Researcher: The surface the binder covers is a helical stretch and its neighbouring loops on a four helix bundle protein from Candidatus Firestonebacteria bacterium. The binder is a nanobody, and each chain is numbered straight through from its first residue.
Target: MKAERFEDLNIYKEARVLAKDIYEISRLPGFEKDFYLVGQIRRSAVSIMSNIAEGFERKGDKEFSQFLFIAKGSCGELRAQMDIIMDQGYVKDAPYKSIRNKSEKLNSMISNLIKYLRVK
Starting binder: QVQLQESGGGLVQPGGSLRLSCAASGSTEPFDVMGWYRQDPGKGRELVALILFGGSTMYAGSVKGRFTISRDNAKNTVYLEMSSLKPEDTAVYYCNAANLYPSDDLPIFWGQGTQVTVSS

The two are predicted to dock like this:
């Protein structure tokens, strides 16, 4: 018996990688002591994953699209927070660019799935 | 040039079964998503089912439990097993395929459609 699972979605896998990167950088010396910003960016990363999973589990194309829009919003929030993190000097240029690129890639993939779901 | 070719439509009595097939040619890679849409005269197309490269599926609420989508990635072919057919399932069924690359474009390739008629 094969079951449908959100864990197999490419957008979920990408969100999981992004969340792993966020948890890693948020443990860096200096950054880890900014409890508010650590909490905010971890929440944004988890929100992307959570909304993809919840939207998928509702099993409706309209509901999935609505949750994907929320996940897309969380991608934008995370990108903005990364700019703050970089401006505070908490991360170096290479990790900053890597995470920002992953968030942009994920945002584009989510957008294309939304477009597909809304084809008439 | 990508081309999609549907087969398997026809006339069936209520409660009957049909199996639709759609083969994609002109692409060397499996598509990220393949799906089936259906259309009543004078209306837009509506999603019936989709299947992602990894095997994850979604169904319209009106067909869940009665229809099964599957794909053969090696053949670039998507199938729709339709059972317990109702007069409301009468429509032209279109297959489609797309790649969900992180880009602004989402080219969706469509088949020409196959008629399914459920009539007593």
What does that surface offer, and how does the starting design hold it?

Modeller: Its core is the target's helical stretch from Lys105 to Tyr116, where greasy Met109 and Leu113 sit among polar Ser108 and Asn112 and positive Lys105 and Lys115. Target Leu9 and Phe56 add a greasy patch, with Glu4 and Arg5 close by. In the starting design, binder Val33 and Leu50 pack on target Tyr116, binder Asn96 hydrogen-bonds to it, and binder Leu52 and Ser56 reach Leu9. The third loop, CDR3, supplies most of the contacts with the helical stretch. All of this, structures and binding outcomes alike, is computed, not measured.

Researcher: Val33 sits in the first loop, CDR1. Does Val33 to Tyr reduce the binder's affinity for the target?

Modeller: Yes, predicted affinity drops plainly, so the starting design remains the running best. Val33 packs on target Tyr116. With Tyr33 the model finds no trustworthy pose, so its new contacts can't be read. An aromatic ring probably suits this spot less well than a greasy side chain without one.

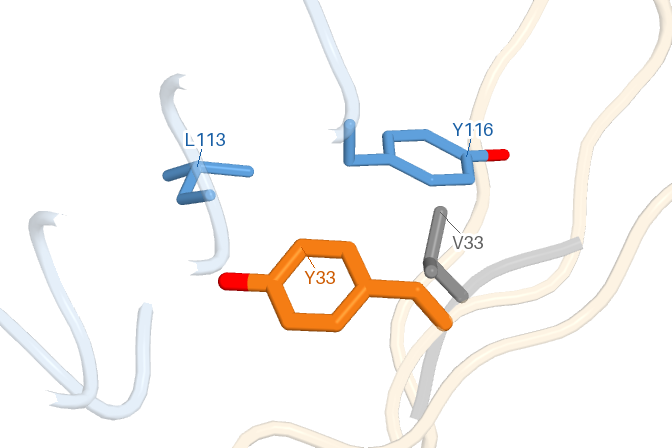
Val33 to Tyr, with the old side chain in gray, the new one in orange and target Leu113 and Tyr116 in blue. Dashes in these pictures mark polar contacts in a single prediction; some don't hold up in repeat predictions, and the text doesn't count them.

Researcher: If the binder carried Leu52 to Phe, in the second loop, CDR2, would its binding get stronger?

Modeller: Yes, far stronger by prediction, and Phe52 is carried forward. Leu52 packs on target Leu9 alone; Phe52 packs on both Leu9 and Leu113. The larger greasy side chain likely helps by joining those two residues. Elsewhere, binder Ala98 now packs on Tyr116 and binder Tyr101 on Met109, while binder Tyr37 loses its packing on Tyr116.

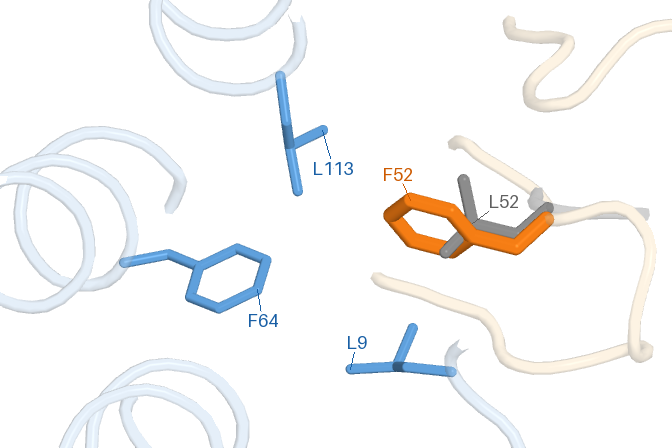
Leu52 to Phe, with target Leu9, Phe64 and Leu113.

Researcher: Does the Gly35 to Pro mutant, changed in CDR1, lose affinity for the target?

Modeller: Yes, a large loss is predicted, and the running best stands. The backbone of Gly35 hydrogen-bonds to target Tyr116, but the Pro35 mutant gives no pose worth reading. Glycine has no side chain, so a bulkier residue may simply crowd this position.

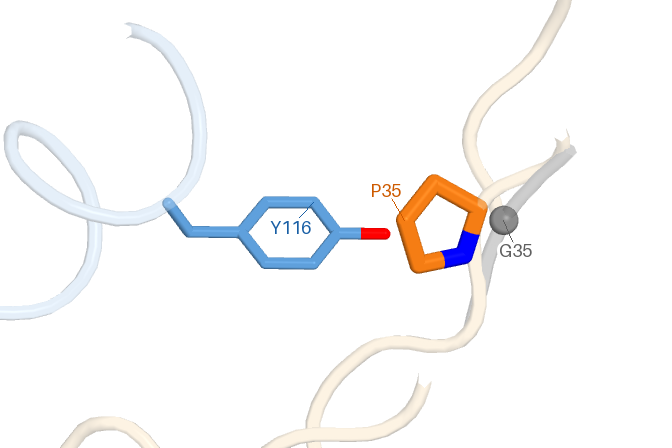
Gly35 to Pro, laid onto the earlier design's pose, with target Tyr116.

Researcher: Now Val33 to Tyr again, this time alongside Phe52. Stronger binder, weaker binder, or no change?

Modeller: Weaker binder, by a wide predicted margin; Val33 stays. It packs on target Tyr116 as before, and Tyr33 again leaves the pose unresolved. The new Phe52 doesn't rescue the ring, which fits the idea that an aromatic side chain is unwelcome here.

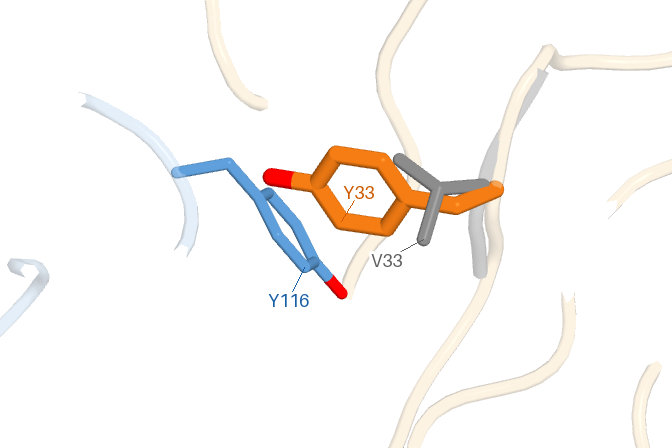
Val33 to Tyr, laid onto the earlier design's pose, with target Tyr116.

Researcher: Is the Tyr101 to Glu mutant, changed in CDR3, going to bind the target worse?

Modeller: No, about equally well by prediction, so the running best keeps Tyr101. That tyrosine packs on target Lys105, Ser108 and Met109. Glu101 instead forms a salt bridge with Lys105, and its backbone hydrogen-bonds to Asn112. The charge pairing may make up for the lost packing.

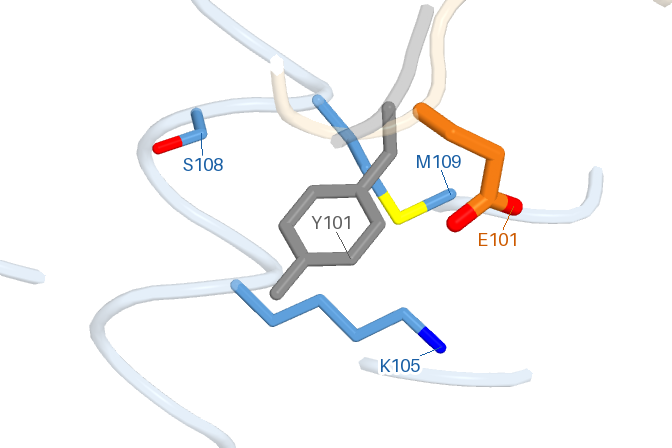
Tyr101 to Glu, with target Lys105, Ser108 and Met109.

Researcher: Does the Val33 to Ser mutant outperform the running best at binding?

Modeller: No, it is predicted to fall far short, and Val33 stays. Val33's packing on target Tyr116 is greasy; Ser33 is small and polar, and no dependable pose comes out. It probably offers too little greasy surface to replace the valine.

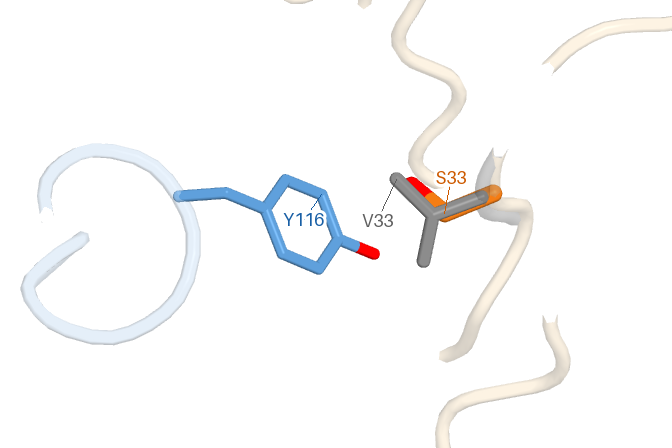
Val33 to Ser, laid onto the earlier design's pose, with target Tyr116.

Researcher: Three CDR3 replacements together: Leu100 to His, Tyr101 to Thr and Ser103 to Ala. Do they reduce the binder's affinity?

Modeller: Yes, a large predicted decrease, and none is kept. In the running best, Leu100 packs on target Asn112 and Leu113, Tyr101 packs on Lys105, Ser108 and Met109, and the backbones of Leu100 and Ser103 hydrogen-bond to Asn112. The mutant's pose is too uncertain to show which of these contacts survive, or which replacement does the harm.

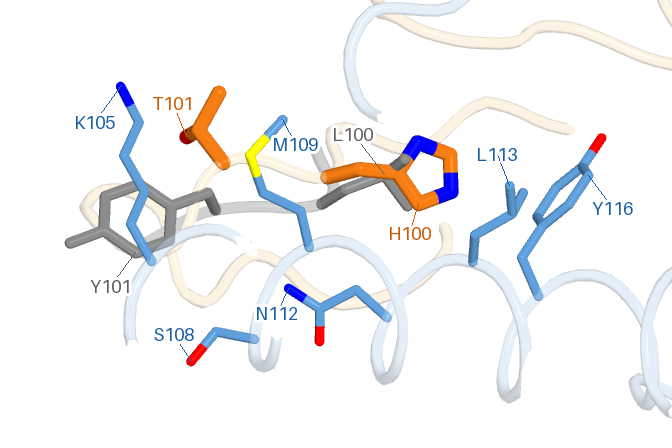
Leu100 to His and Tyr101 to Thr, with target Lys105, Ser108, Met109, Asn112, Leu113 and Tyr116.

Researcher: If the binder carried Gly55 to Pro and Ser56 to Leu in CDR2, plus Ser103 to Val in CDR3, would binding get stronger?

Modeller: No, it would plainly weaken by prediction, so all three are dropped. Residue 55 has no steady contact either way, and residue 103 keeps its backbone hydrogen bond to target Asn112. Ser56 packs on Leu9 and Phe56, and its side chain hydrogen-bonds to the backbone of Arg5. Leu56 gives up that bond but packs on Glu4, Arg5, Leu9 and Phe56. These contacts don't settle why the mutant falls behind.

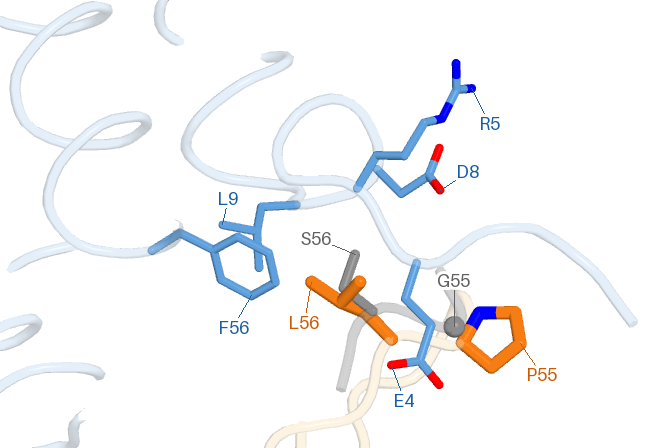
Ser56 to Leu and Gly55 to Pro, with target Glu4, Arg5, Asp8, Leu9 and Phe56.

Researcher: Does the Val33 to Met mutant lose affinity for the target?

Modeller: No, it plainly gains by prediction, and Met33 joins Phe52 in the running best. Val33 packs on target Tyr116 only; Met33 packs on Tyr116 and Leu113. Its longer greasy side chain likely accounts for the extra reach. Binder Asp105 also gains a salt bridge with Lys115, though Gly35 loses its backbone hydrogen bond to Tyr116.

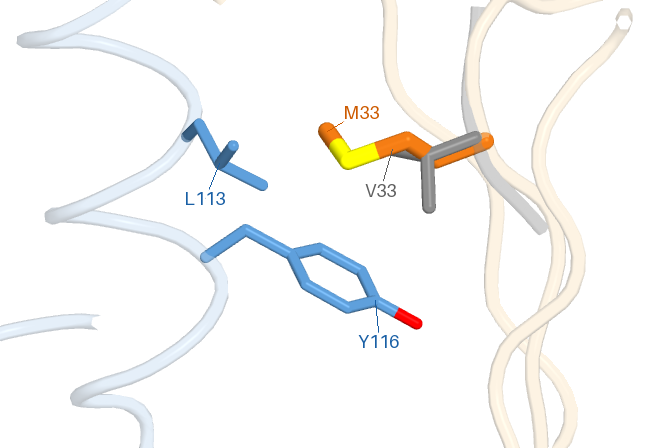
Val33 to Met, with target Leu113 and Tyr116.

Researcher: Sort this trio: Gly35 to Phe, Thr57 to Met in CDR2, and Leu106 to Asp in CDR3. Stronger, weaker, or no change?

Modeller: Weaker, with a large predicted loss; the running best is unchanged. Gly35 only grazes target Tyr116, and Thr57 lightly touches Ala3, Glu4 and Phe56. Leu106 does more, packing on Asn112 while its backbone hydrogen-bonds to Asn112 and Lys115. No reliable pose emerges for the mutant, and the blame can't be divided among the three.

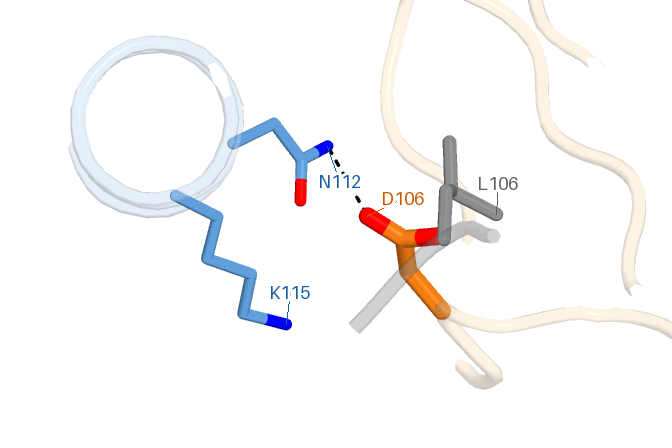
Leu106 to Asp, with target Asn112 and Lys115.

Researcher: Is the Ser56 to Gly mutant going to bind the target worse?

Modeller: Yes, plainly worse by prediction, so Ser56 stays. Its side chain hydrogen-bonds to the backbone of target Arg5 and packs on Phe56. Gly56 makes only faint contact with Ala3, Asp8 and Phe56. Having no side chain, it probably leaves this patch underfilled.

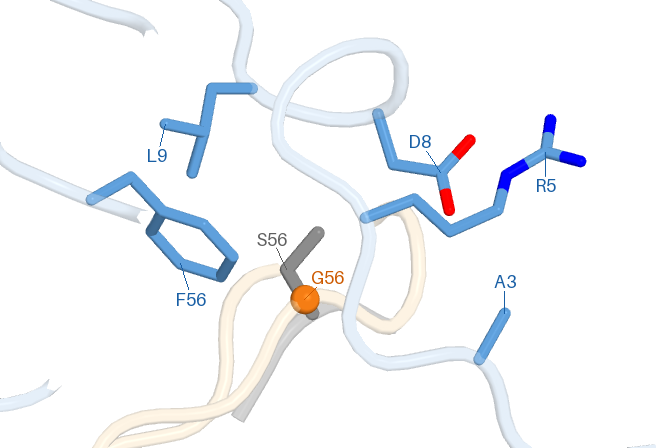
Ser56 to Gly, with target Ala3, Arg5, Asp8, Leu9 and Phe56.

Researcher: Does the Gly35 to Ser mutant outperform the running best?

Modeller: No, it trails far behind in the predictions, and Gly35 stays. Ser35 does gain a hydrogen bond to target Tyr116, where glycine makes only slight contact. Yet binder Tyr37 stops packing on Tyr116, and binder Asp105 loses its salt bridge with Lys115. Even a small side chain may disturb the fit here.

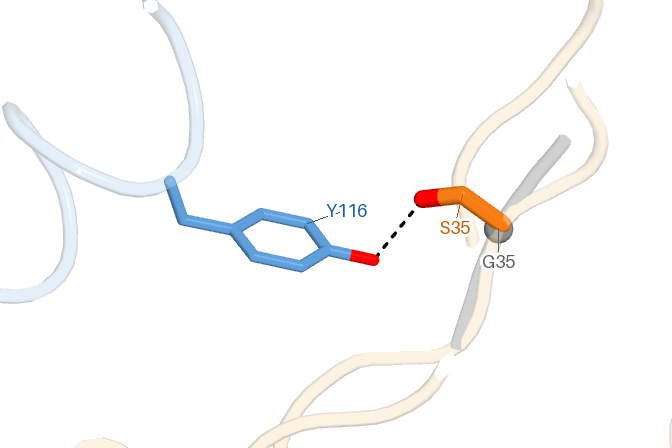
Gly35 to Ser, with target Tyr116.

Researcher: Does Leu100 to Asn, in CDR3, reduce the binder's affinity?

Modeller: Yes, a plain decrease is predicted, and Leu100 stays. It packs on target Met109, Asn112 and Leu113. Asn100 packs on Met109 alone, though its side chain hydrogen-bonds to Asn112 and to the backbone of Met109. Those polar contacts probably don't repay the lost greasy packing.

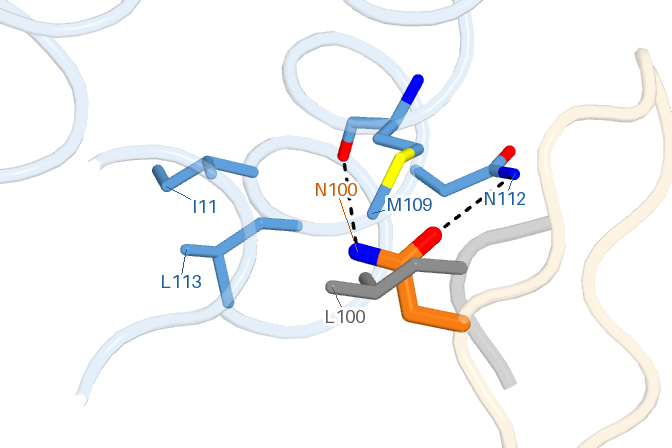
Leu100 to Asn, with target Ile11, Met109, Asn112 and Leu113.

Researcher: If the binder carried Thr57 to Ser, Asn96 to Trp and Ala98 to Asp, would binding get stronger?

Modeller: No, it would weaken greatly by prediction, and all three are left out. Asn96 both hydrogen-bonds to and packs on target Tyr116, while Thr57 and Ala98 make only light contacts. Losing Asn96 may matter, but the mutant has no readable pose and the replacements aren't separated.

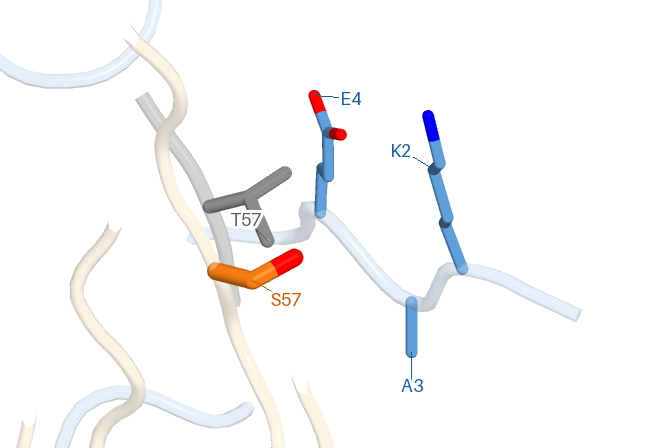
Thr57 to Ser, with target Lys2, Ala3 and Glu4.

Researcher: Does the mutant with Met58 to Phe in CDR2, and Asn99 to Leu and Asp105 to Met in CDR3, lose affinity?

Modeller: Yes, heavily by prediction, so the running best holds. Phe58 actually broadens its packing, from target Phe56 and Phe64 to include Lys59, Gly60 and Asp61. But Met105 can't keep the salt bridge Asp105 makes with Lys115, and Leu99 finds no steady contact. The lost charge pair is a plausible cause, not an isolated one.

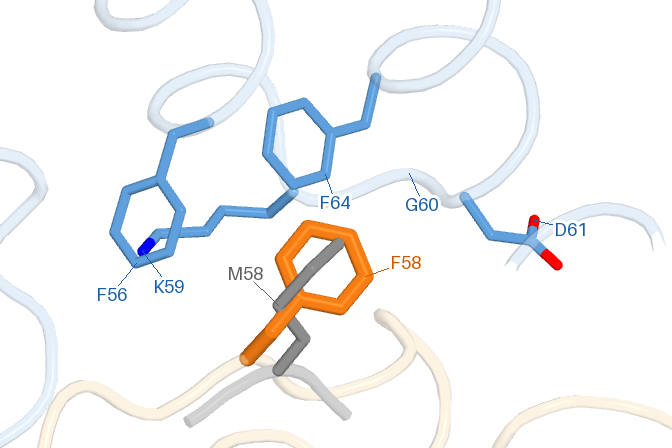
Met58 to Phe, with target Phe56, Lys59, Gly60, Asp61 and Phe64.

Researcher: Sort Ser56 to Pro, Tyr101 to Trp and Asp104 to Pro, made together: stronger, weaker, or no change?

Modeller: Stronger, by a plain predicted margin, and all three are carried forward. Pro56 gives up the hydrogen bond to target Arg5 but packs on Asp8, Leu9 and Phe56. Trp101 packs on Lys105 and Ser108, where Tyr101 packs on Lys105 and Met109. Pro104 packs on Ser108 in place of Asp104's hydrogen bond to it. Added packing around residue 56 may help, but no single replacement can claim the gain.

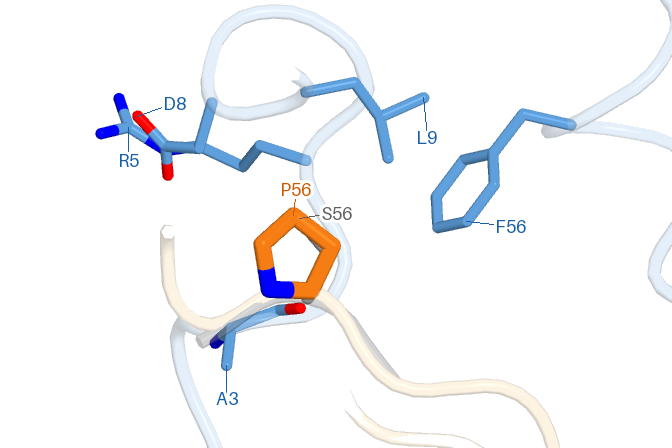
Ser56 to Pro, with target Ala3, Arg5, Asp8, Leu9 and Phe56.

Researcher: Is the mutant that returns Met33 to Val going to bind the target worse?

Modeller: No, about equally by prediction, so Met33 is simply retained. Val33 keeps the packing on target Tyr116 but loses Leu113, while the backbone of Gly35 regains its hydrogen bond to Tyr116. Those two shifts may roughly cancel.

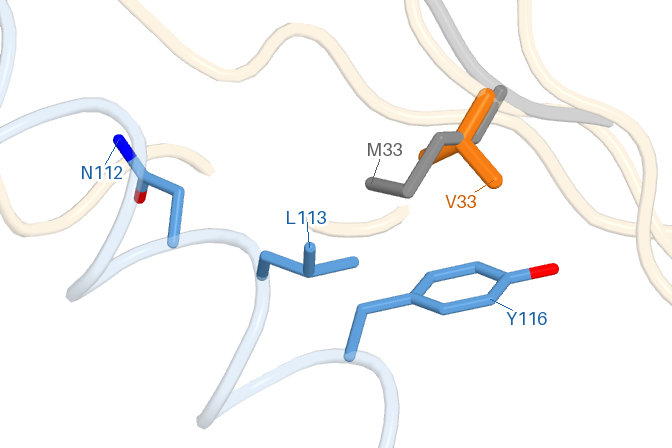
Met33 to Val, with target Asn112, Leu113 and Tyr116.

Researcher: Does the Ile108 to Glu mutant, changed in CDR3, outperform the running best?

Modeller: No, it is predicted to do far worse, and Ile108 stays. The isoleucine packs on target Lys115 and Tyr116; with Glu108 the pose can't be trusted. A charged side chain probably suits this greasy contact poorly, even with positive Lys115 nearby.

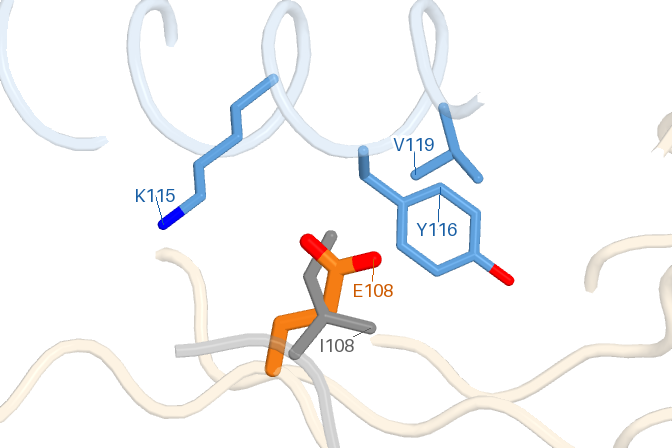
Ile108 to Glu, laid onto the earlier design's pose, with target Lys115, Tyr116 and Val119.

Researcher: Which design stands as the overall best?

Modeller: The one carrying Met33, Phe52, Pro56, Trp101 and Pro104, predicted to bind far more strongly than the start.
Final binder: QVQLQESGGGLVQPGGSLRLSCAASGSTEPFDMMGWYRQDPGKGRELVALIFFGGPTMYAGSVKGRFTISRDNAKNTVYLEMSSLKPEDTAVYYCNAANLWPSPDLPIFWGQGTQVTVSS

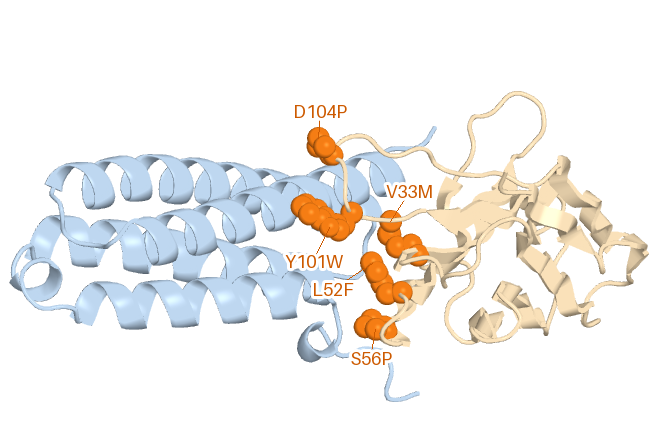
The whole final complex, target in pale blue and binder in pale orange, with side chains that differ from the start as orange spheres.

Researcher: What does this target want from a binder?

Modeller: The predictions favor greasy side chains over target Leu9, Leu113 and Tyr116. Phe at binder position 52 is the clearest gain. Position 33 favors Val or Met, with Met's advantage depending on the rest of the design; Tyr and Ser both lose there. Leu100 and Ile108 should stay greasy, since Asn at 100 and Glu at 108 each cost predicted affinity.

Position 35 is best left as glycine: Pro and Ser each fail alone, and Phe fails in company. Position 56 needs more than glycine offers. Pro is favored there, but only as part of a trio, and Leu sits in a losing one. Position 101 is more tolerant: Tyr and Glu score alike, and Trp appears in a winning trio.

Polar contacts deserve care too. Keeping Asn96 against target Tyr116 and Asp105 against target Lys115 looks prudent, though each was replaced only alongside other residues. What to avoid is trading greasy packing for a new hydrogen bond, as Asn100 does, or assuming that more contacts mean tighter predicted binding, as the mutants with Leu56 and Phe58 warn.